# A nanobody against a maltogenic amylase-like C-terminal domain

The surface covered by this nanobody was a largely hydrophobic stretch of beta sheet, with a helical edge and several loops around it. It belongs to the target, a maltogenic amylase-like C-terminal domain-containing protein from Bacillales.

Target sequence: MFYYYKKLIELRKQNEIIVYGTYELILEDDEEIYAFTRTLGEDKVLVICNFTNNSPTFNLPKDIDFTSTELLISNYETKQNEDISKIVLKPYEARVYRLKK

Starting nanobody: QVQLQESGGGLVQPGGSLRLSCAASGLIYSLNMMSWYRQAPGKERELVATTISGFGVTQYADSVKGRFTISRDNAKNTVSLQMNSLKPEDTAVYYCNLLRLLDGIQYRYWGQGTQVTVSS

Here is the predicted structure of the unmutated complex.
């Protein structure tokens, strides 16, 4: 019961960032990668999508500050602790991360 | 347990349209990706379109861009695929797929598939 309540609180917090977080497009000039953030207070969600059948490299903008990352969902098998500063994306790969400052 | 039910397949002439629907039952409120895949005879299953819950993000395979539109009703956990300007090459069994991550573990669910046949 107590563990279940902790899980529900975490899911609700994720939903609040998704619904109320401030949207910011990153990599505006990239024709292959669609990436953006949603920010609510100290919490940030990063969405990274490769729209192509190619394998482009995602480079995280330097102005995005964080101390830790949590993988929230990925359509490929992806390690939780992978460094996100530079990612070679597979065809149509999409990832959602939570970033903590 | 999550279950997926596809509908809307059928026989259509080239240039025609179909709308597929996939209803997810048993899905607890969570971040997820819902996708359409297809498999033609003698070919591997391939991605057609994907949407991510809550973000309004959609992705399409190059072969269907401009012709197919994925849409999602989050309240009903239903995803639809509007298929326009259909070609014989679109003939395949179309599968709904749900992906979610719980406690660091990825869970994938597949529907039973719905046949789309485009015949001249």
């Amino acid at each position: 019961m107590f563990y279940y309540y902790k899980k529900l609180i975490e899911l609700r917090k994720q939903n609040e960032i998704i619904v109320y977080g401030t949207y910011e497009l990153i990599l505006e000039d990239d024709e292959e990668i669609y990436a953006f953030t949603r920010t609510l207070g100290e919490d940030k969600v990063l969405v990274i999508c490769n729209f192509t059948n190619n394998s482009p490299t995602f480079n995280l903008p330097k102005d995005i500050d964080f101390t830790s990352t949590e993988l929230l969902i990925s359509n490929y098998e992806t390690k939780q602790n992978e460094d996100i500063s530079k990612i070679v994306l597979k065809p149509y790969e999409a990832r959602v991360y939570r970033l903590k400052k | 347990q999550v279950q997926l039910q596809e509908s809307g397949g059928g026989l259509v002439q080239p240039g025609g349209s179909l709308r597929l629907s996939c209803a997810a039952s048993g899905l607890i409120y969570s971040l997820n990706m819902m996708s359409w895949y297809r498999q033609a005879p003698g070919k591997e299953r391939e991605l057609v379109a994907t949407t991510i819950s809550g973000f309004g993000v959609t992705q399409y395979a190059d072969s269907v861009k401009g012709r197919f539109t994925i849409s999602r009703d989050n309240a009903k956990n239903t995803v639809s695929l509007q298929m326009n300007s259909l070609k014989p090459e679109d003939t395949a069994v179309y599968y709904c797929n749900l992906l979610r991550l719980l406690d660091g573990i990825q869970y994938r669910y597949w529907g039973q598939g719905t046949q789309v046949t485009v015949s001249s």

Residues are numbered sequentially along each chain, with no antibody scheme. All structures and binding outcomes here were computed predictions, and none was measured. Each mutant was compared with its parent, the best design up to that point, and every replacement was in the nanobody.

1. The first mutant combined L31R in CDR1, F55H in CDR2 and R100K in CDR3. L31 had rested on target L72, I73 and V96, F55 had lain among target I18, F36, V45, V47 and V96, and R100 had grazed target I73. The calculation strongly disfavored the combination and gave no reliable pose. Putting polar groups into two hydrophobic sites was a likely cause, though the replacements could not be judged separately.

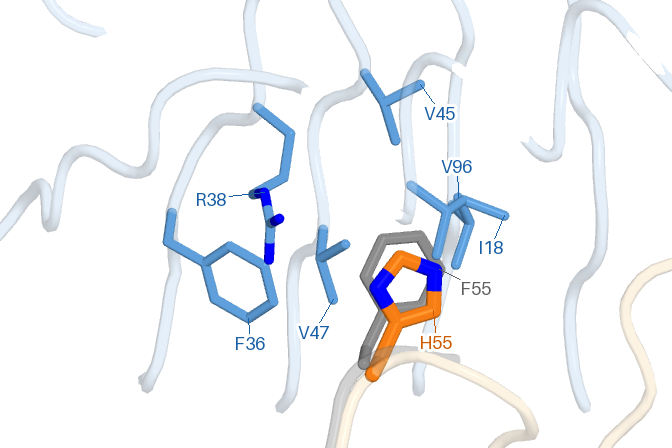
F55H laid onto the parent's pose near target I18, F36, V45, V47 and V96, with the old side chain gray, the new one orange and target residues blue. In every panel, a dashed line is a polar contact in that particular model; the description keeps to bonds found in a majority of the models.

2. R108D reversed a charge in CDR3, where the arginine had hydrogen-bonded to the backbone of target N75. The calculation was indifferent, and the parent was kept. The aspartate found no lasting partner, and nanobody L101 lost touch with target L71. The arginine's bond apparently contributed little, as is common for exposed bonds that compete with water.

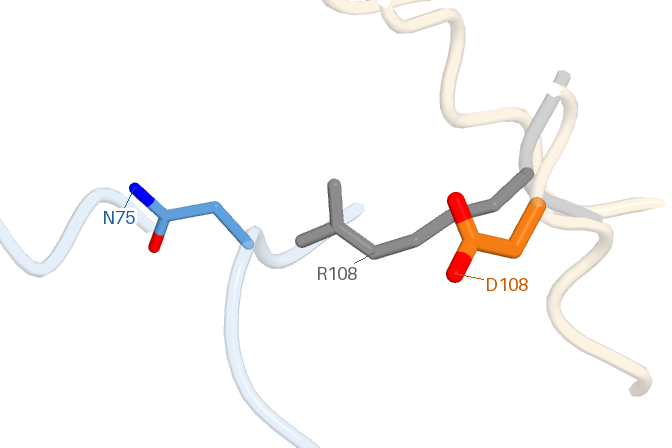
R108D beside target N75.

3. L31E changed only the CDR1 leucine that lay against target L72, I73 and V96. It was disfavored by the calculation. No dependable pose emerged, but a carboxylate is costly to strip of water, and these aliphatic neighbors would presumably have offered nothing in return.

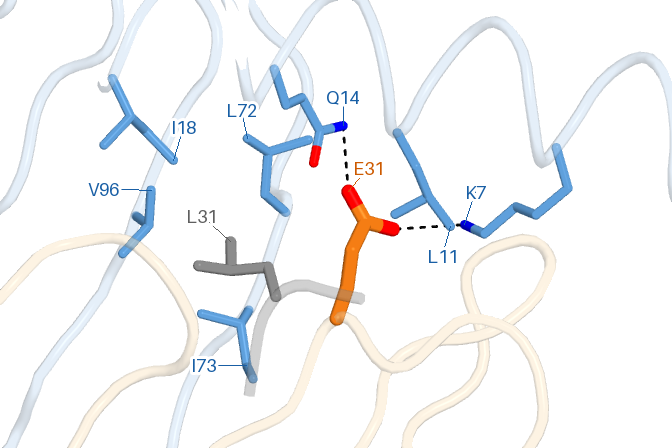
L31E with target L72, I73 and V96 and the nearby K7, L11, Q14 and I18.

4. R100M replaced the CDR3 arginine that only brushed target I73. The calculation favored it, and this mutant became the parent. The methionine touched I73 just as lightly, while nanobody Y29 gained packing against target L11. The local contacts did not explain the gain; removing a charge beside a hydrophobic surface may have helped the loops settle.

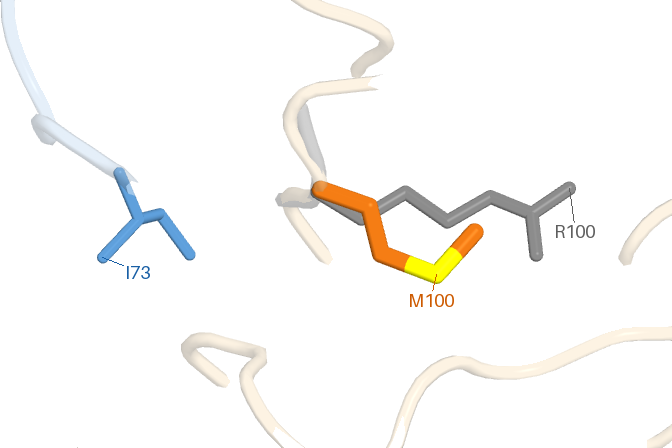
R100M beside target I73.

5. L99I altered the branching of a CDR3 side chain that sat against target I73 and N75. The prediction was essentially unchanged, so leucine stayed. Isoleucine reached the same partners, suggesting that either aliphatic shape suited the site.

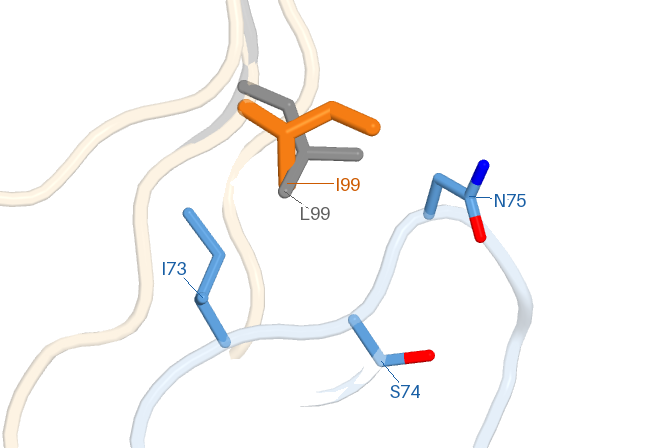
L99I with target I73, S74 and N75.

6. L99Y put an aromatic ring at the same position, again in place of the leucine on target I73 and N75. This mutant was heavily disfavored. The tyrosine lay on S74 and N75, and nanobody Q106 gained a bond to the backbone of target T78. Over in CDR2, V57 left target Y34 and F51, and Q59 lost its bond to the target Y92 backbone. In this parent, the larger ring probably shifted the nanobody at the expense of CDR2.

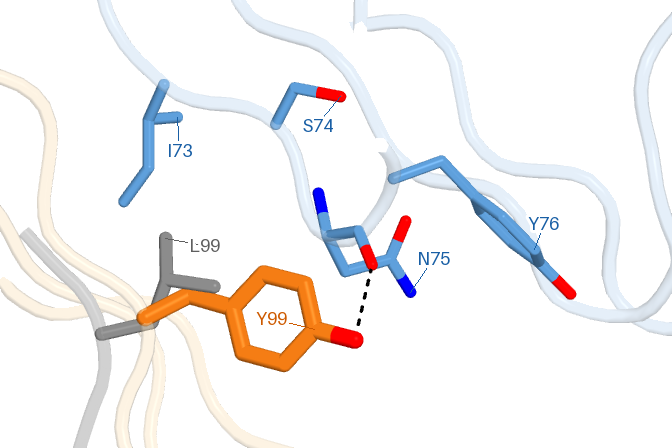
L99Y with target I73, S74, N75 and Y76.

7. Q59T shortened a CDR2 residue that had packed against target F51 and hydrogen-bonded to the backbone at N50 and Y92. The calculation disfavored it by a wide margin. Threonine kept only the F51 contact. Nanobody V57 picked up target C49 and D62 gained a bond to target Y92, but L47 came off Y92, the salt bridge from D103 to target K7 broke, and R108 let go of target N75. Such scattered changes suggested that the short side chain had let the whole pose slip.

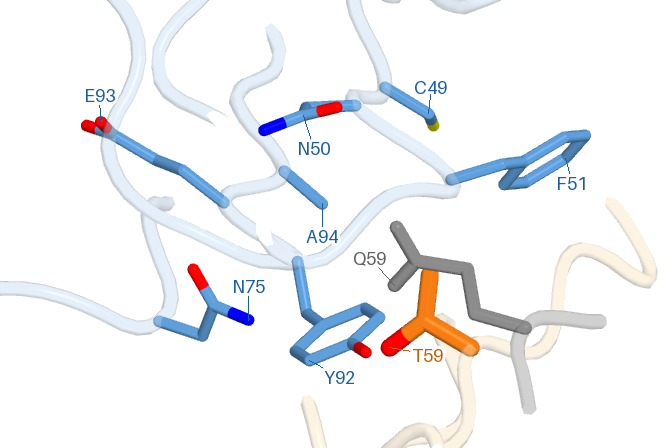
Q59T with target C49, N50, F51, Y92 and A94.

8. M33P, F55Y and L102Y came together, one in each CDR. M33 had covered target I73, S74, N75 and A94, F55 had occupied the hydrophobic patch around target F36, and L102 had leaned on target K7. The mutant was strongly disfavored, and its pose could not be trusted. Proline might have distorted CDR1, or the hydroxyl at 55 might have been buried without a partner, but neither was tested alone.

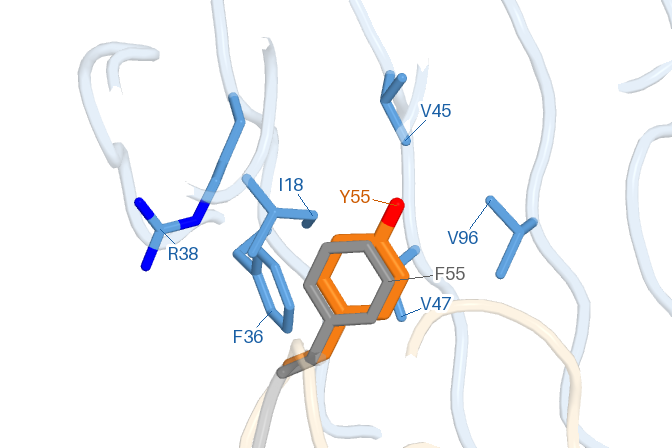
F55Y among target I18, F36, R38, V45, V47 and V96.

9. The next mutant carried S30W and M33L in CDR1 and Q106Y in CDR3. S30 had hardly reached target N15, M33 had spanned target I73 to N75 and A94, and Q106 had bonded to the target backbone at S74 and Y76. The calculation disfavored the set. W30 bonded to the L11 backbone and lay along L11, Q14, N15 and I18, while Y106 bonded to the backbone at Y76 and T78 and rested on E77. L33, however, kept only I73 and N75, and nanobody R108 lost its bond to N75. Gains at the rim may have failed to repay poorer packing at the center.

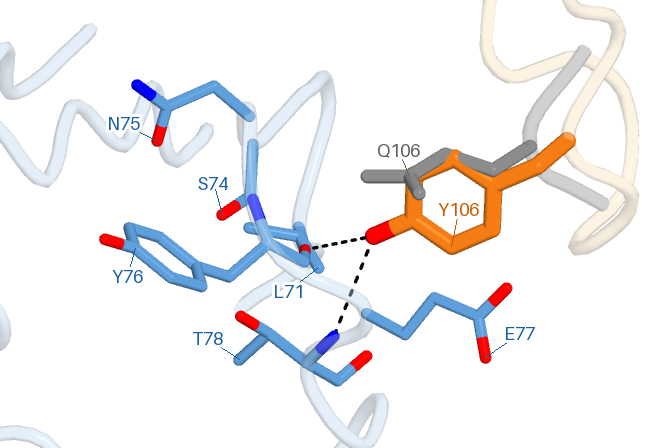
Q106Y with target S74, N75, Y76, E77 and T78.

10. Q59T and L99Y returned, joined by L101Y in CDR3. In the parent, Q59 had engaged target N50, F51 and Y92, L99 had touched target I73 and N75, and L101 had packed along target L71, L72 and I73. The mutant came out about level with the parent and was not carried forward. T59 kept F51, Y99 lay on I73 and S74, and Y101 packed on E70 and L72, bonding to E70 and, through its backbone, to Q14. Nanobody Y29 and S30 gained bonds to target K7 and Q14, respectively, while F55 and V57 lost some packing. Since Q59T and L99Y had each been very costly alone, the combination seemed to have found a compensating fit toward the helical edge.

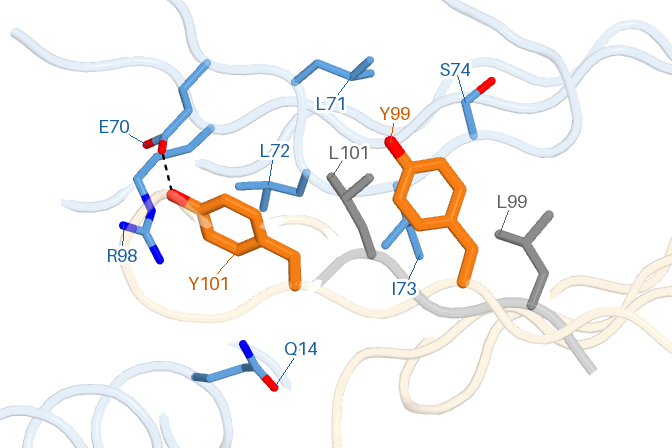
L101Y and L99Y with target Q14, E70, L72, I73 and S74.

11. S30H in CDR1 was combined with G54D and T58I in CDR2. The old residues had only skimmed the target, at N15, I18 and F51, respectively. This mutant was disfavored by the calculation. H30 packed against N15 and D54 against I18, while I58 remained marginal. A carboxylate against isoleucine, or the loss of glycine's flexibility, could have been responsible, though the individual effects were unresolved.

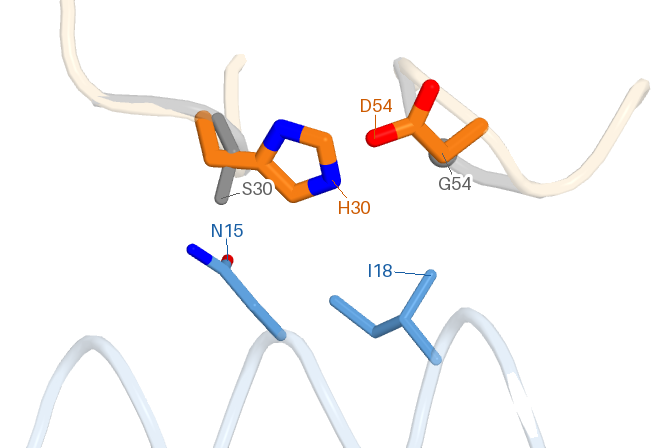
S30H and G54D with target N15 and I18.

12. L31N put a neutral amide in place of the leucine on target L72, I73 and V96. The calculation preferred the parent. The asparagine gave up that packing for a hydrogen bond to target Q14, and nanobody Y29, F55 and V57 lost target L11, F36 and F51, respectively. Taken with L31E, this suggested that the site needed a hydrophobic side chain and that even uncharged polarity was costly.

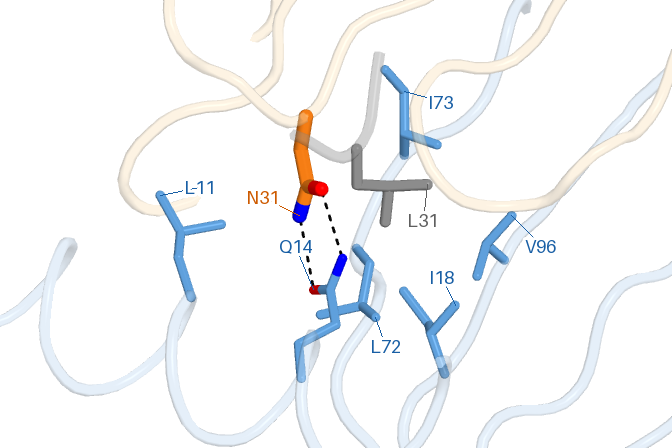
L31N with target Q14, L72, I73 and V96.

13. I52W, T58K and Q59K all fell in CDR2. I52 had lightly touched target C49 and A94, T58 had grazed target F51, and Q59 had packed on F51 while bonding to the backbone at N50 and Y92. The calculation came down heavily against this mutant and produced no credible pose. Crowding by tryptophan and the burial of lysine charge were both plausible causes.

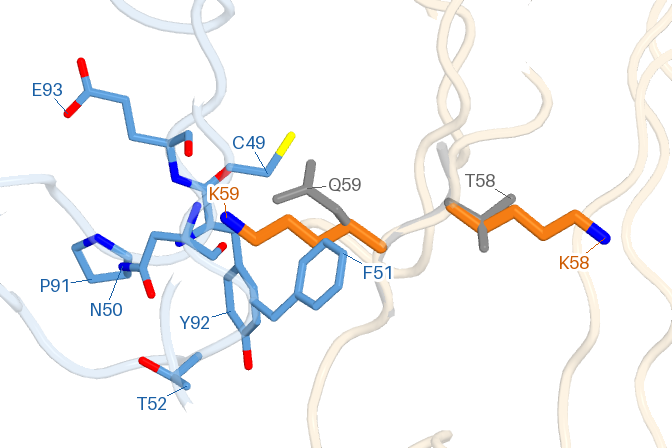
Q59K and T58K laid onto the parent's pose near target C49, N50, F51 and Y92.

14. Q59M exchanged that same glutamine, with its F51 contact and its bonds to the target backbone at N50 and Y92, for a nonpolar residue of similar length. It was favored by the calculation and became the new parent. Methionine packed against target C49, F51 and A94. The hydrogen bonds were therefore dispensable, and the contrast with threonine suggested that reaching and filling this hydrophobic recess mattered more.

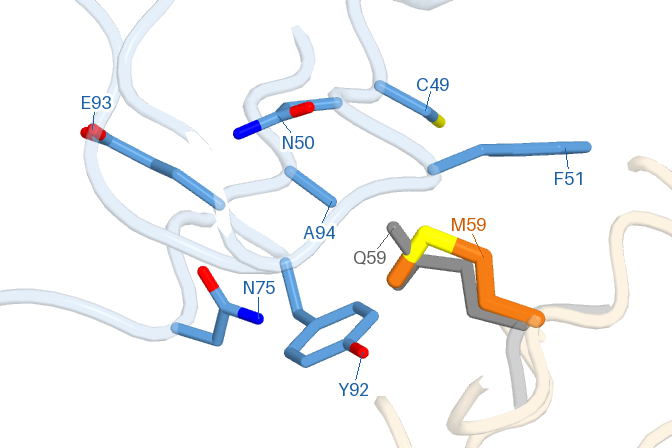
Q59M with target C49, N50, F51, Y92 and A94.

15. S30G in CDR1 was made with L101P and Q106M in CDR3. In this parent, S30 had bonded to target N15, L101 had covered target L71 to I73, and Q106 had bonded to the target backbone at S74 and Y76. The calculation favored the mutant, and all three replacements were carried forward. G30 just brushed L11 and Q14, P101 kept I73, and M106 settled on L71 and I73. Nanobody L31 gained packing on target V96, while M33 lost target S74 and D103 lost target Y3. Methionine may have taken over surface vacated by the leucine while proline stiffened the loop, but the credit could not be divided.

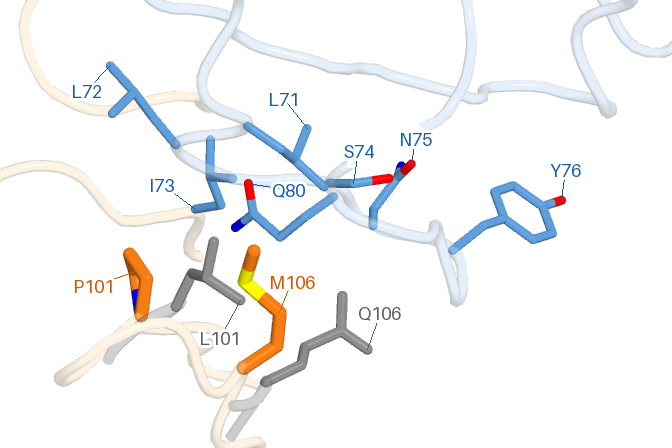
Q106M and L101P with target L71, L72, I73, S74 and Y76.

16. I52V and F55H in CDR2 were combined with G104Y in CDR3. I52 had been at the margin of target C49 and A94, G104 had barely met target Q80, and F55 had lain among target I18, F36, V45, V47 and V96. The mutant was sharply disfavored, with no reliable pose. As in the first mutant, a polar ring in that hydrophobic patch was a reasonable suspect, although F55H was never tested alone.

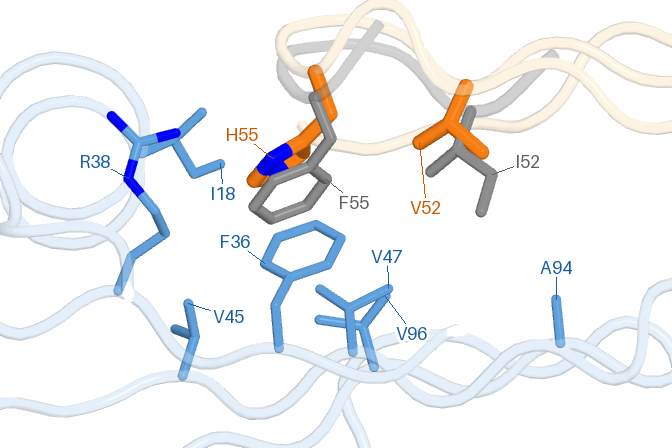
F55H and I52V laid onto the parent's pose near target I18, F36, V45, V47, A94 and V96.

The best design overall was mutant 15, carrying S30G, Q59M, R100M, L101P and Q106M. The calculation favored it greatly over the starting nanobody, and its interface was predicted with confidence.

Final nanobody: QVQLQESGGGLVQPGGSLRLSCAASGLIYGLNMMSWYRQAPGKERELVATTISGFGVTMYADSVKGRFTISRDNAKNTVSLQMNSLKPEDTAVYYCNLLMPLDGIMYRYWGQGTQVTVSS

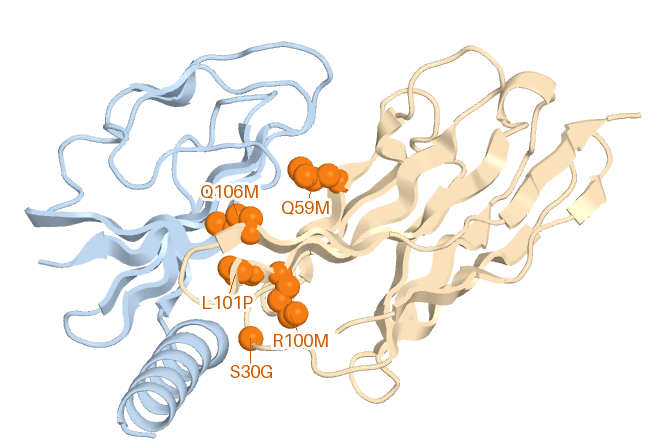
The final complex, with the target pale blue, the nanobody pale orange and the side chains that differ from the start as orange spheres.

On this target, the predictions favored broad nonpolar packing. Nanobody F55 covered the patch around target F36, V45 and V47, with V57 on Y34, F36 and F51 and a long, flexible M59 on C49, F51 and A94. Target I73 was the other focus, surrounded by nanobody L31, M33, L99, P101 and M106. Position 31 did best with leucine, 99 accepted leucine or isoleucine, and 100 preferred methionine to arginine. Framework L47, D62 and K65 held the edge at target Y92 and F51.

The predictions argued against polar or charged residues at 31 and, as single replacements, against threonine at 59 or tyrosine at 99. Keeping phenylalanine at 55 looked prudent, although it was only ever changed alongside other residues. Hydrogen bonds from the side chains at 59, 106 and 108 could be given up, and extra contacts at the rim did not by themselves improve predicted binding.